# Fitting a minibinder to a DNA alkylation repair protein

How does a small protein hold a surface that mixes aromatic rings, loop backbone and charges of both signs? Rings favor nonpolar company, while polar groups need partners to replace the water they lose. That is the problem posed by this site on a DNA alkylation repair protein from Bacteroidota.

The target sequence: MMTIPAQVKAIQKILEANSNPEALEAQQKFVPGELNAYGVRMPVLNELAKQFKTGGFELAASLWKAGMMEEKMLAAKILGLVAKKDPDKTLELIRQFAKGIDNWAVCDTIGMQSVKPIVKTHQQEIFALAEKYNSSKNFWERRLSLVLVEWYTRDPSLHAAIKKLVKPLENDPEYYVRKAVVWINKNFSKGK

The starting binder, 63 residues forming two helices and a looped tail: SVEEEKERIKKELMKLAKEYKKVAKKYGKDSPEARKIYDQRVKLIKQLEKLGEESLFPSFSLL

In silico complex, binder last:
């Protein structure tokens, strides 16, 4: 089995080989802050996550530290693929990753894909984490507070708890937080 | 036309992306100077969305 550094290098070579200047330019138009990205399309990222998931938590942490958008997204995807092996470690890494969220795609990958396998077994811990981020000075963490609990919109008994997180953010000064409010409100119908 | 307006906005977004990078490096990403450009870019992104243009990233339900 390859070492973790060798796995990161292999992934980086694949990302470089699949870099698309037109995709990168299009991404730059929709990311209002700084974008550090290769310009790699989602099907390549999904395949890489499956191919390298045996690198586990250590690979996920190393890819996150490498710091490019696709590396952060791969970190979050791999974390989800291995989350059931150690849910507490998964939540620990989500806390570490939250500090480095710099766009909505990275935010949503963490909140949707990293947490998905443990939503049924770790509901209380996930809500506690969302409550922590709900009033954060970092608006990506405020957005994450809603994304973390989106899976629970499918359970009507949890709608009141989710709405308590939504209410303080309805008039949030940040567009990408208000956009998440619109999104999660639409998703309550999924739990009919 | 709608297509001409979309192209005008896309060109301005690319111009502002270059300006954002310079200003954020010089003054920091949390500076008032960087924030002003960030907000300008968000306004233009909202206009593109109203004109039917969408990001290359899938919706939340497709991630």
């Amino acid at each position: 089995m390859m070492t973790i550094p060798a796995q990161v290098k292999a992934i980086q070579k694949i990302l470089e080989a699949n870099s698309n200047p037109e995709a990168l330019e299009a991404q730059q138009k929709f990311v209002p802050g700084e974008l550090n990205a290769y310009g790699v399309r989602m099907p390549v990222l999904n395949e890489l996550a499956k191919q390298f998931k045996t690198g586990g938590f250590e690979l996920a942490a190393s890819l996150w530290k490498a710091g490019m958008m696709e590396e952060k997204m791969l970190a979050a995807k791999i974390l989800g693929l291995v989350a059931k092996k150690d849910p507490d470690k998964t939540l620990e890494l989500i806390r570490q990753f939250a500090k480095g969220i710099d766009n909505w795609a990275v935010c949503d990958t963490i909140g949707m894909q990293s947490v998905k396998p443990i939503v049924k077994t770790h509901q209380q811990e996930i809500f506690a984490l969302a409550e922590k981020y709900n009033s954060s000075k970092n608006f990506w963490e405020r957005r994450l507070s809603l994304v973390l609990v989106e899976w629970y919109t499918r359970d009507p008994s949890l709608h009141a708890a989710i709405k308590k997180l939504v209410k303080p953010l309805e008039n949030d000064p940040e567009y990408y937080v208000r956009k998440a409010v619109v999104w999660i409100n639409k998703n309550f119908s999924k739990g009919k | 036309s709608v297509e001409e307006e979309k192209e005008r906005i896309k060109k301005e977004l690319m111009k502002l992306a270059k300006e954002y990078k310079k200003v954020a490096k010089k003054y920091g990403k949390d500076s008032p100077e960087a924030r002003k450009i960030y907000d300008q870019r968000v306004k233009l992104i909202k206009q593109l969305e109203k004109l039917g243009e969408e990001s290359l990233f899938p919706s939340f339900s497709l991630l």

Nothing here is tested at the bench: all structures and binding effects are a model's predictions. Swaps always refer to the binder, and each design is compared with the baseline, the best design so far.

## The second helix and the tail

What happens with Y38R and F57M? Binder Tyr38 rests on target Pro32 and Gly33, while Phe57, in the tail, lies against target Gln27, Met69, Trp104 and Ala105.

Result: The pair is predicted to be severely damaging, and no reliable complex emerges. Flexible chains may be poor substitutes for flat rings here, though either swap could be responsible.

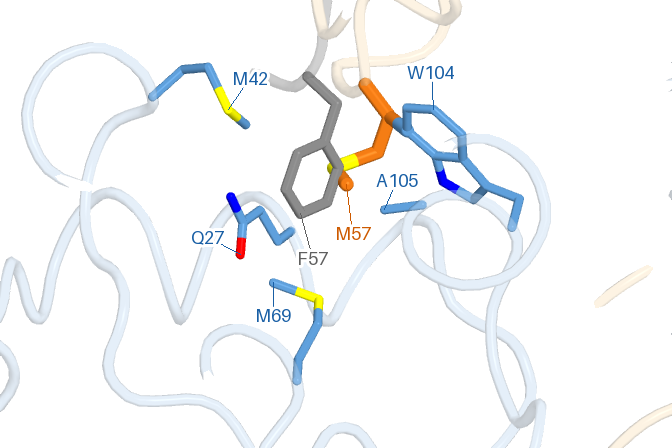
F57M is shown near target Gln27, Met69, Trp104 and Ala105, with the old side chain gray, the new one orange and target residues blue. The close-ups each come from a single predicted structure, whose polar contacts are dashed; the discussion ignores those that don't recur across predictions.

How about E53Y with E54L? Binder Glu53 leans on target Phe30, which Glu54 only grazes.

Result: The swaps are predicted to be tolerated, without gain, so the baseline stays. The binder shifts, and neither new side chain finds a lasting partner. Its Ser55 leaves target Phe30 as Leu62 reaches target Trp104, changes that may offset each other.

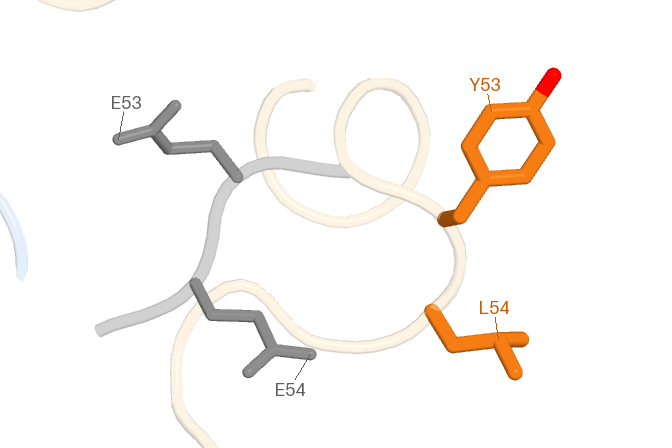
E53Y and E54L are shown with the old binder superimposed on the new pose and no target residue near enough to draw.

Can the binder take L13F, K46E, E49M and F60L together? Leu13 touches target Lys29, and Lys46 sits on target Tyr175, near the like-charged Arg178. Glu49 hydrogen-bonds to that tyrosine and forms a salt bridge with target Lys179. Phe60 brushes target Trp104 and Asp108.

Result: Computed binding goes down sharply, with no trustworthy placement. Methionine cannot reproduce the polar bonds of Glu49, a plausible cause, although four simultaneous swaps leave the blame uncertain.

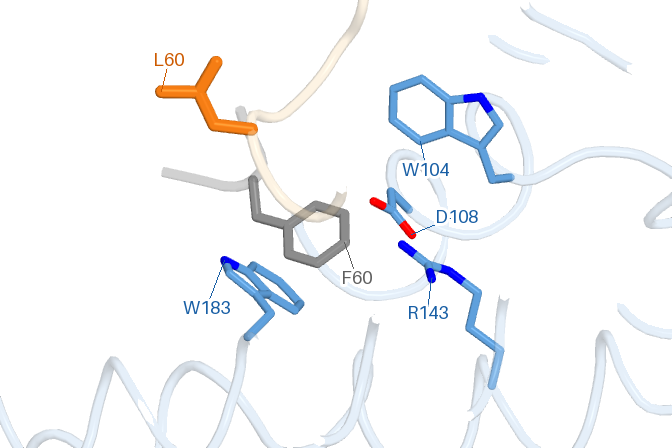
F60L is shown beside target Trp104, Asp108, Arg143 and Trp183.

What do Y38N and E53D do? Binder Tyr38 covers target Pro32 and Gly33, and Glu53 meets target Phe30.

Result: This design underperforms badly in silico and has no dependable pose. A small amide probably cannot cover the target loop as a ring does, but the shortened acid is not ruled out.

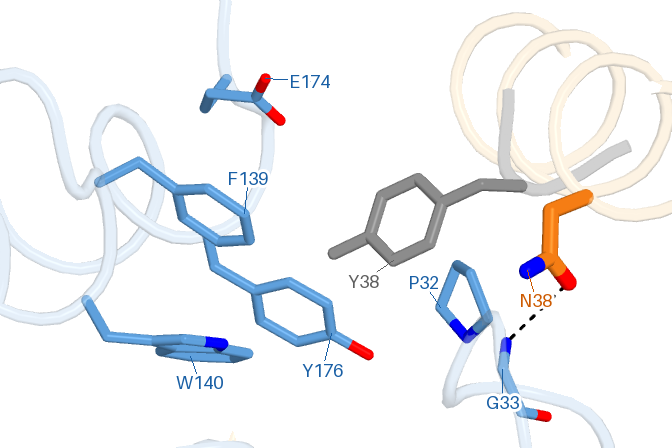
Y38N is shown with target Pro32, Gly33, Phe139, Trp140 and Tyr176.

Where do L48K and F57P lead? Binder Leu48 presses on target Phe30, and Phe57 occupies the patch around target Trp104.

Result: The combination is computed to be unfavorable. Lys48 only skims target Lys29 and Phe30, and Pro57 hardly reaches Trp104. The binder's Leu62 picks up target Met42, apparently too little to repay the nonpolar contact lost at both positions.

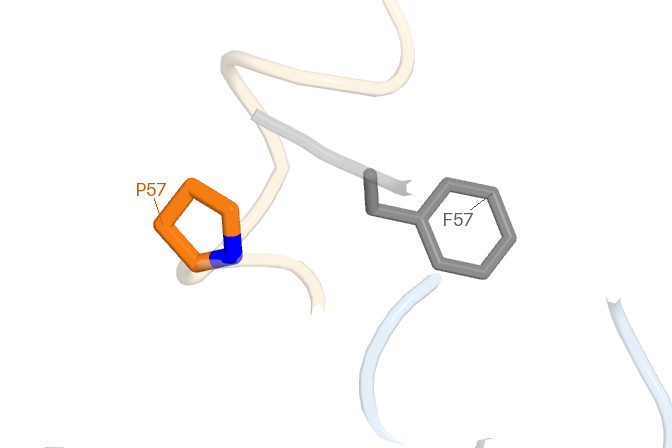
F57P is shown with the old binder overlaid on the new pose and no target residue within drawing range.

What comes of K46M, E53D, F60L and L63F? Binder Lys46 touches target Tyr175 near Arg178, and Glu53 touches target Phe30. Phe60 lightly contacts target Trp104 and Asp108, as Leu63 does target Met42 and Gln113.

Result: Computed binding is essentially unchanged, and the starting design remains the baseline. Met46 keeps its tyrosine contact and Phe63 settles on target Met42, Trp104 and Ala105, while Asp53 and Leu60 disengage. Since E53D and F60L pass here, suspicion for the earlier losses shifts toward the swaps that accompanied them.

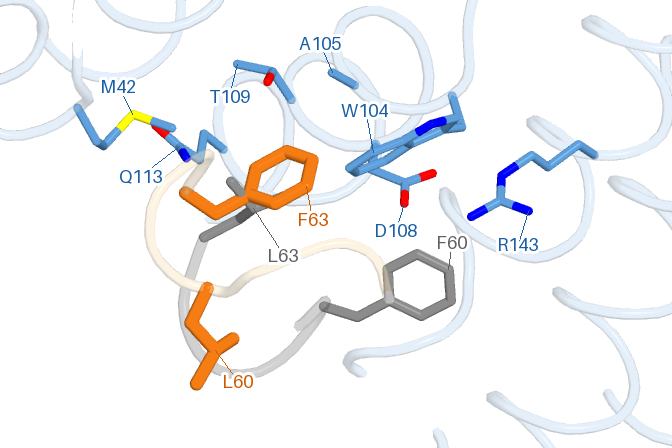
L63F and F60L are shown among target Met42, Trp104, Ala105 and Asp108.

## Around the target's proline loop

How does the binder respond to M14L and R41Q? Met14 lies against target Glu25, Gln28 and Lys29. Arg41 rests on target Pro32 and hydrogen-bonds to the backbone of Gln28, Val31 and Pro32.

Result: The pair is predicted to be advantageous, and both swaps enter the baseline. Leu14 retains target Glu25 and Lys29. Gln41 stays on target Pro32 but bonds to the backbone of Gly33, and binder Phe60 gains target Met112. A shorter, neutral donor may suit this loop, though the leucine could share the credit.

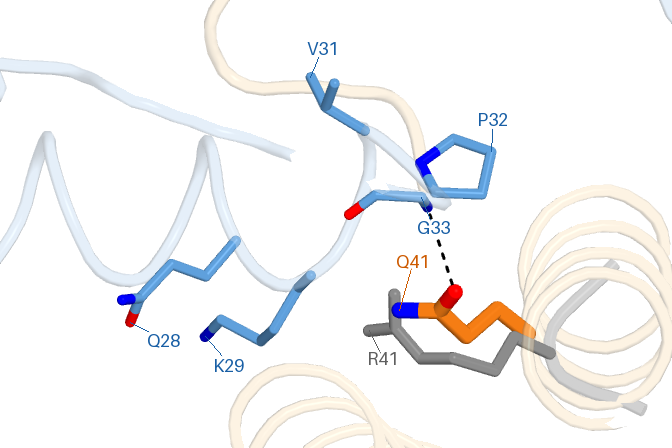
R41Q is shown along target Gln28, Lys29, Val31, Pro32 and Gly33.

Do Y38F and S55A make a difference? Binder Tyr38 sits on target Pro32 and Gly33, and Ser55 now touches target Phe30 and Trp104.

Result: They are predicted to be tolerated but bring no advance, so neither is kept. Phe38 holds the loop and adds target Phe139, Trp140 and Tyr176, while Ala55 makes only faint contact and the tail rearranges. Position 38 seems to need the ring more than the hydroxyl.

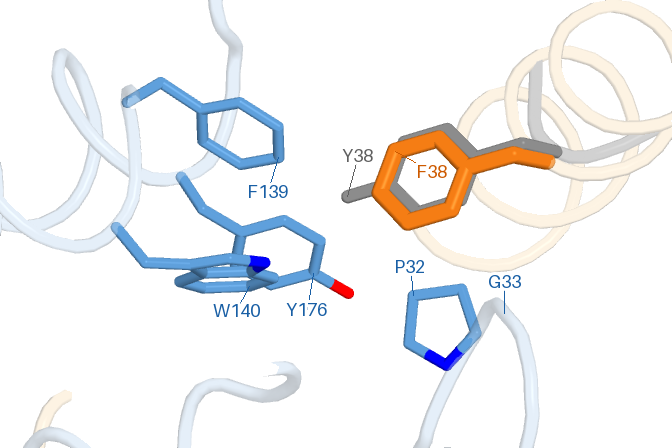
Y38F is shown with target Pro32, Gly33, Phe139, Trp140 and Tyr176.

What follows from R35K and E54A? Binder Arg35 forms a salt bridge with target Glu174, and Glu54 is at the fringe of target Phe30.

Result: Computed binding goes down. Lys35 scarcely reaches the glutamate, Ala54 remains marginal, and binder Lys29 newly meets target Glu34. The lost bridge is the likelier cause: lysine keeps the charge but lacks arginine's reach and broad bonding group.

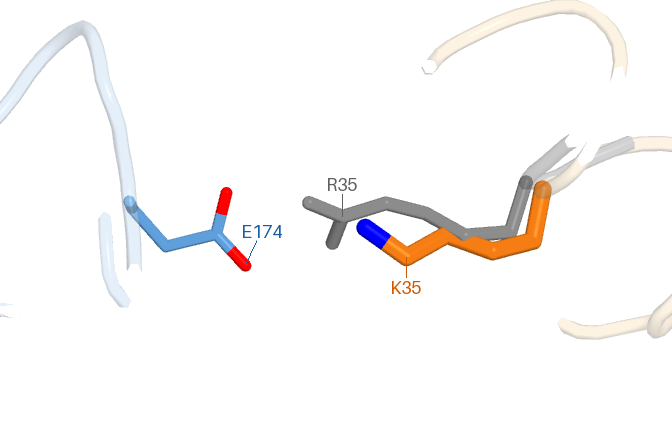
R35K is shown opposite target Glu174.

And if R35K comes with Q41Y, V42Y and L62G? Binder Arg35 pairs with target Glu174, Gln41 engages target Pro32 and Gly33, Val42 fits against target Pro32 and Tyr175, and Leu62 grazes target Met42.

Result: The set is computed to be strongly unfavorable, with no credible docking. Two large rings may crowd the proline loop, perhaps adding to the cost of a weakened salt bridge.

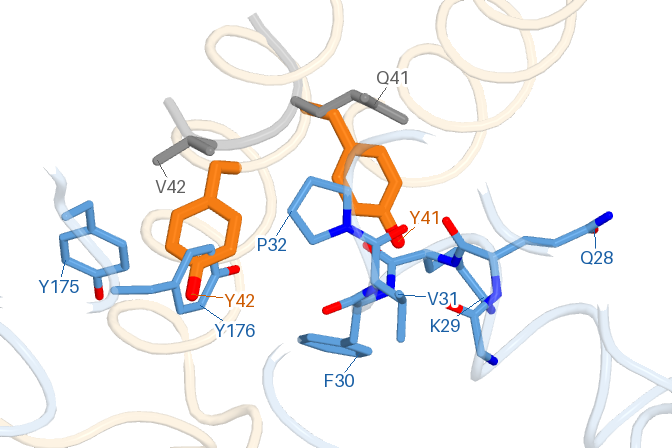
Q41Y and V42Y are overlaid on the baseline pose, near target Phe30, Val31, Pro32, Tyr175 and Tyr176.

## The first helix, the loop and the aromatic patches

What is the effect of K10E and L13I? Binder Lys10 and Leu13 both lie against target Lys29.

Result: The design performs on a par with the baseline in silico and is set aside. Both contacts persist, and Glu10 adds a salt bridge to that lysine, while binder Phe60 loses target Met112. The new ion pair may be worth little if water competes for it.

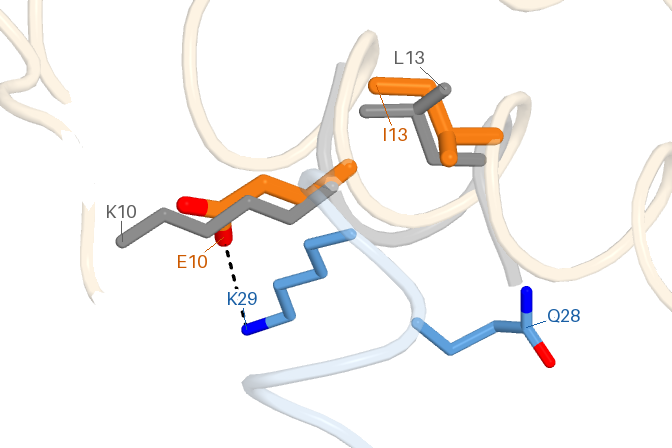
L13I and K10E are shown beside target Gln28 and Lys29.

How do Q41K and S59L fare? Binder Gln41 rests on target Pro32 and bonds to Gly33, while Ser59 brushes target Trp104 and Asp108.

Result: This design underperforms in silico. Lys41 bonds to the backbone of target Gln28 and Val31, much as arginine did, and Leu59 finds no stable partner. The pose moves, bringing binder Ala17 onto target Gln28 but costing the tail contacts with target Ala26, Trp104 and Met112. A long cation at 41 may seat the binder less well, though S59L could also contribute.

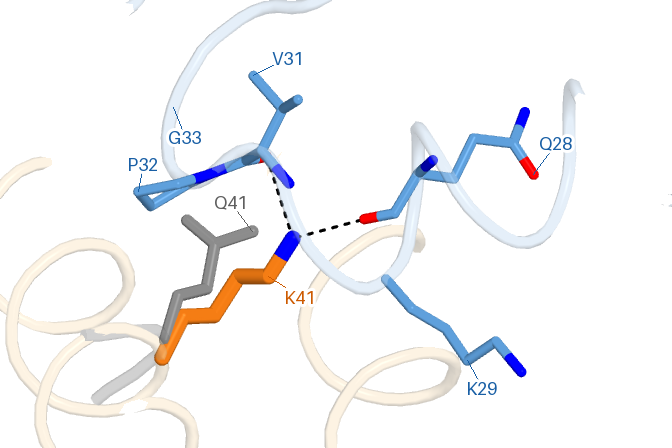
Q41K is shown along target Gln28, Lys29, Val31, Pro32 and Gly33.

What about K10V and L56V? Binder Lys10 touches target Lys29, and Leu56 touches target Ala26.

Result: Computed binding holds level, as does the baseline. Each valine keeps its predecessor's partner, although binder Leu14 slips off target Lys29. With lysine, glutamate and valine all accepted, position 10 appears undemanding.

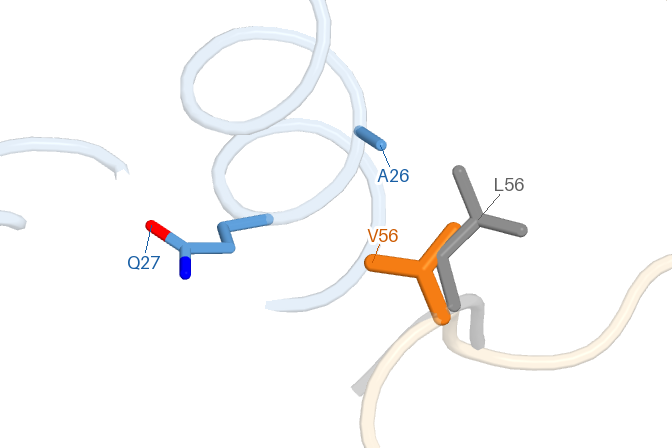
L56V is shown next to target Ala26 and Gln27.

What happens under L14E and L62N? Binder Leu14 lies on target Glu25 and Lys29, and Leu62 just reaches target Met42.

Result: These swaps are predicted to be damaging. Glu14 sits close to target Glu25, Asn62 has no lasting contact, and binder Phe60 leaves target Met112. Trading nonpolar contact for repulsion between two acids is a likely explanation.

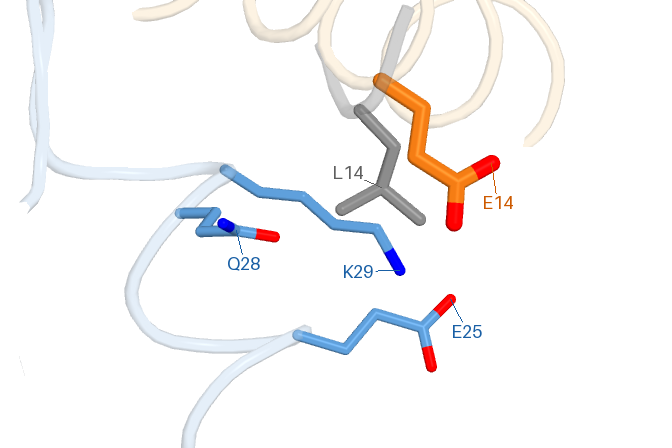
L14E is shown facing target Glu25, Gln28 and Lys29.

Where do Y38L and F60S take the design? Binder Tyr38 covers target Pro32 and Gly33, and in this baseline Phe60 nestles against target Asp108, Met112 and Trp183.

Result: Computed binding goes down steeply. Leu38 makes only glancing contact with the loop, and Ser60 holds nothing steadily. Both lost rings may matter, and the result fits the pattern that only aromatic residues have been accepted at 38.

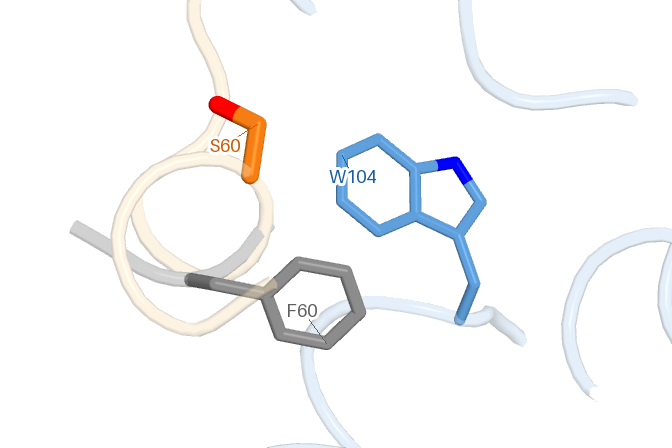
F60S is shown near target Trp104, with the old binder superimposed on the new pose.

What do K46Q and L56F bring? Binder Lys46 lies on target Tyr175, close to the positive Arg178, and Leu56 meets target Ala26.

Result: The design outperforms the baseline in silico and replaces it. Gln46 keeps the tyrosine without the charge conflict, Phe56 spans target Ala26 and Phe30, and binder Ala17 gains target Gln28. Both swaps make chemical sense, but the earlier design containing K46M also removed that charge without a net gain, so relief of repulsion may not be enough.

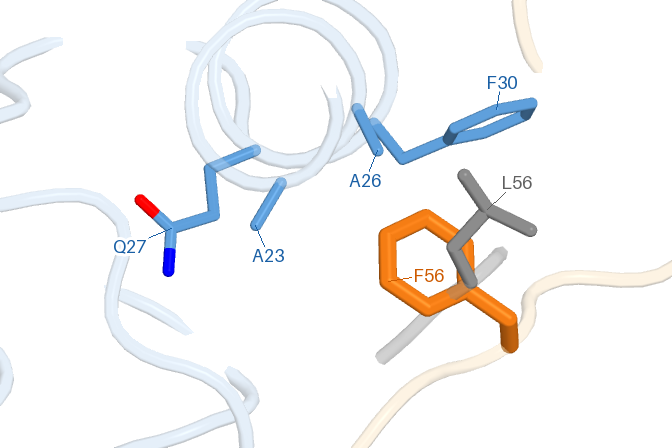
L56F is shown with target Ala23, Ala26, Gln27 and Phe30.

How does the binder handle I37V, E54I, S59N and S61K? Ile37, Glu54 and Ser61 have no consistent target partner, and Ser59 grazes target Trp104.

Result: The group is computed to be favorable, and all four swaps are carried forward. Ile54 lands on target Phe30 as binder Glu53 leaves it. Val37 and Lys61 stay clear, and Asn59 remains peripheral. Binder Glu49, Pro58 and Phe60 gain contact with target Lys179, Asp108 and Met73, respectively. Because leucine at 54 found no partner earlier, the benefit may reflect a reseated tail more than hydrophobicity alone.

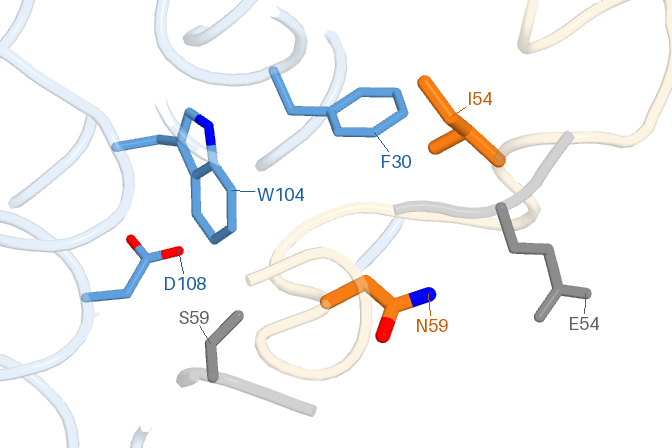
E54I and S59N are shown with target Phe30, Trp104 and Asp108.

## The whole interface

That last design is the best overall, with a confidently modelled interface and predicted binding far above that of the start.

Its sequence: SVEEEKERIKKELLKLAKEYKKVAKKYGKDSPEARKVYDQQVKLIQQLEKLGEISFFPNFKLL

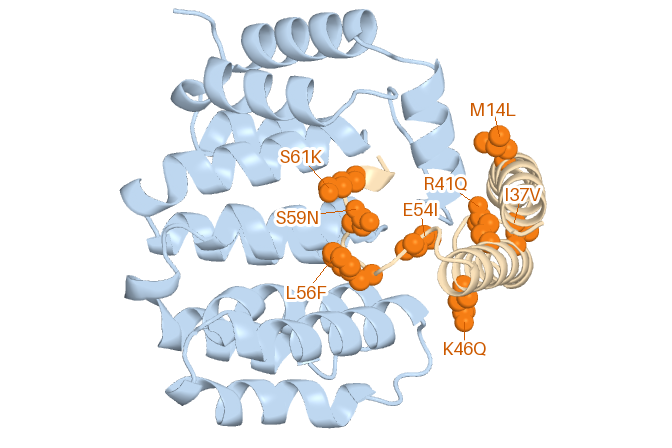
The final complex is shown with the target pale blue, the binder pale orange and side chains that differ from the start as orange spheres.

So what does this target want? The predictions favor an aromatic ring at binder position 38 and a neutral amide at 41 against the target's Pro32 and Gly33, with compact Val42 alongside. They favor nonpolar cover for target Phe30, supplied by binder Ile45, Leu48, Ile54 and Leu62, and rings at 57 and 60 around target Trp104. Phe56 arrives with a predicted gain, although it has no steady contact in the final model.

Among polar contacts, the predictions support keeping binder Arg35 opposite target Glu174 and binder Glu49 opposite target Tyr175 and Lys179. Neutral side chains suit binder positions 14 and 46, while position 10 is permissive.

The models argue against stripping the rings from 38, 57 or 60, crowding 41 and 42, putting lysine at 35, 41 or 48, or placing an acid at 14 beside target Glu25. Since every swap comes with others, these preferences are inferred from combinations.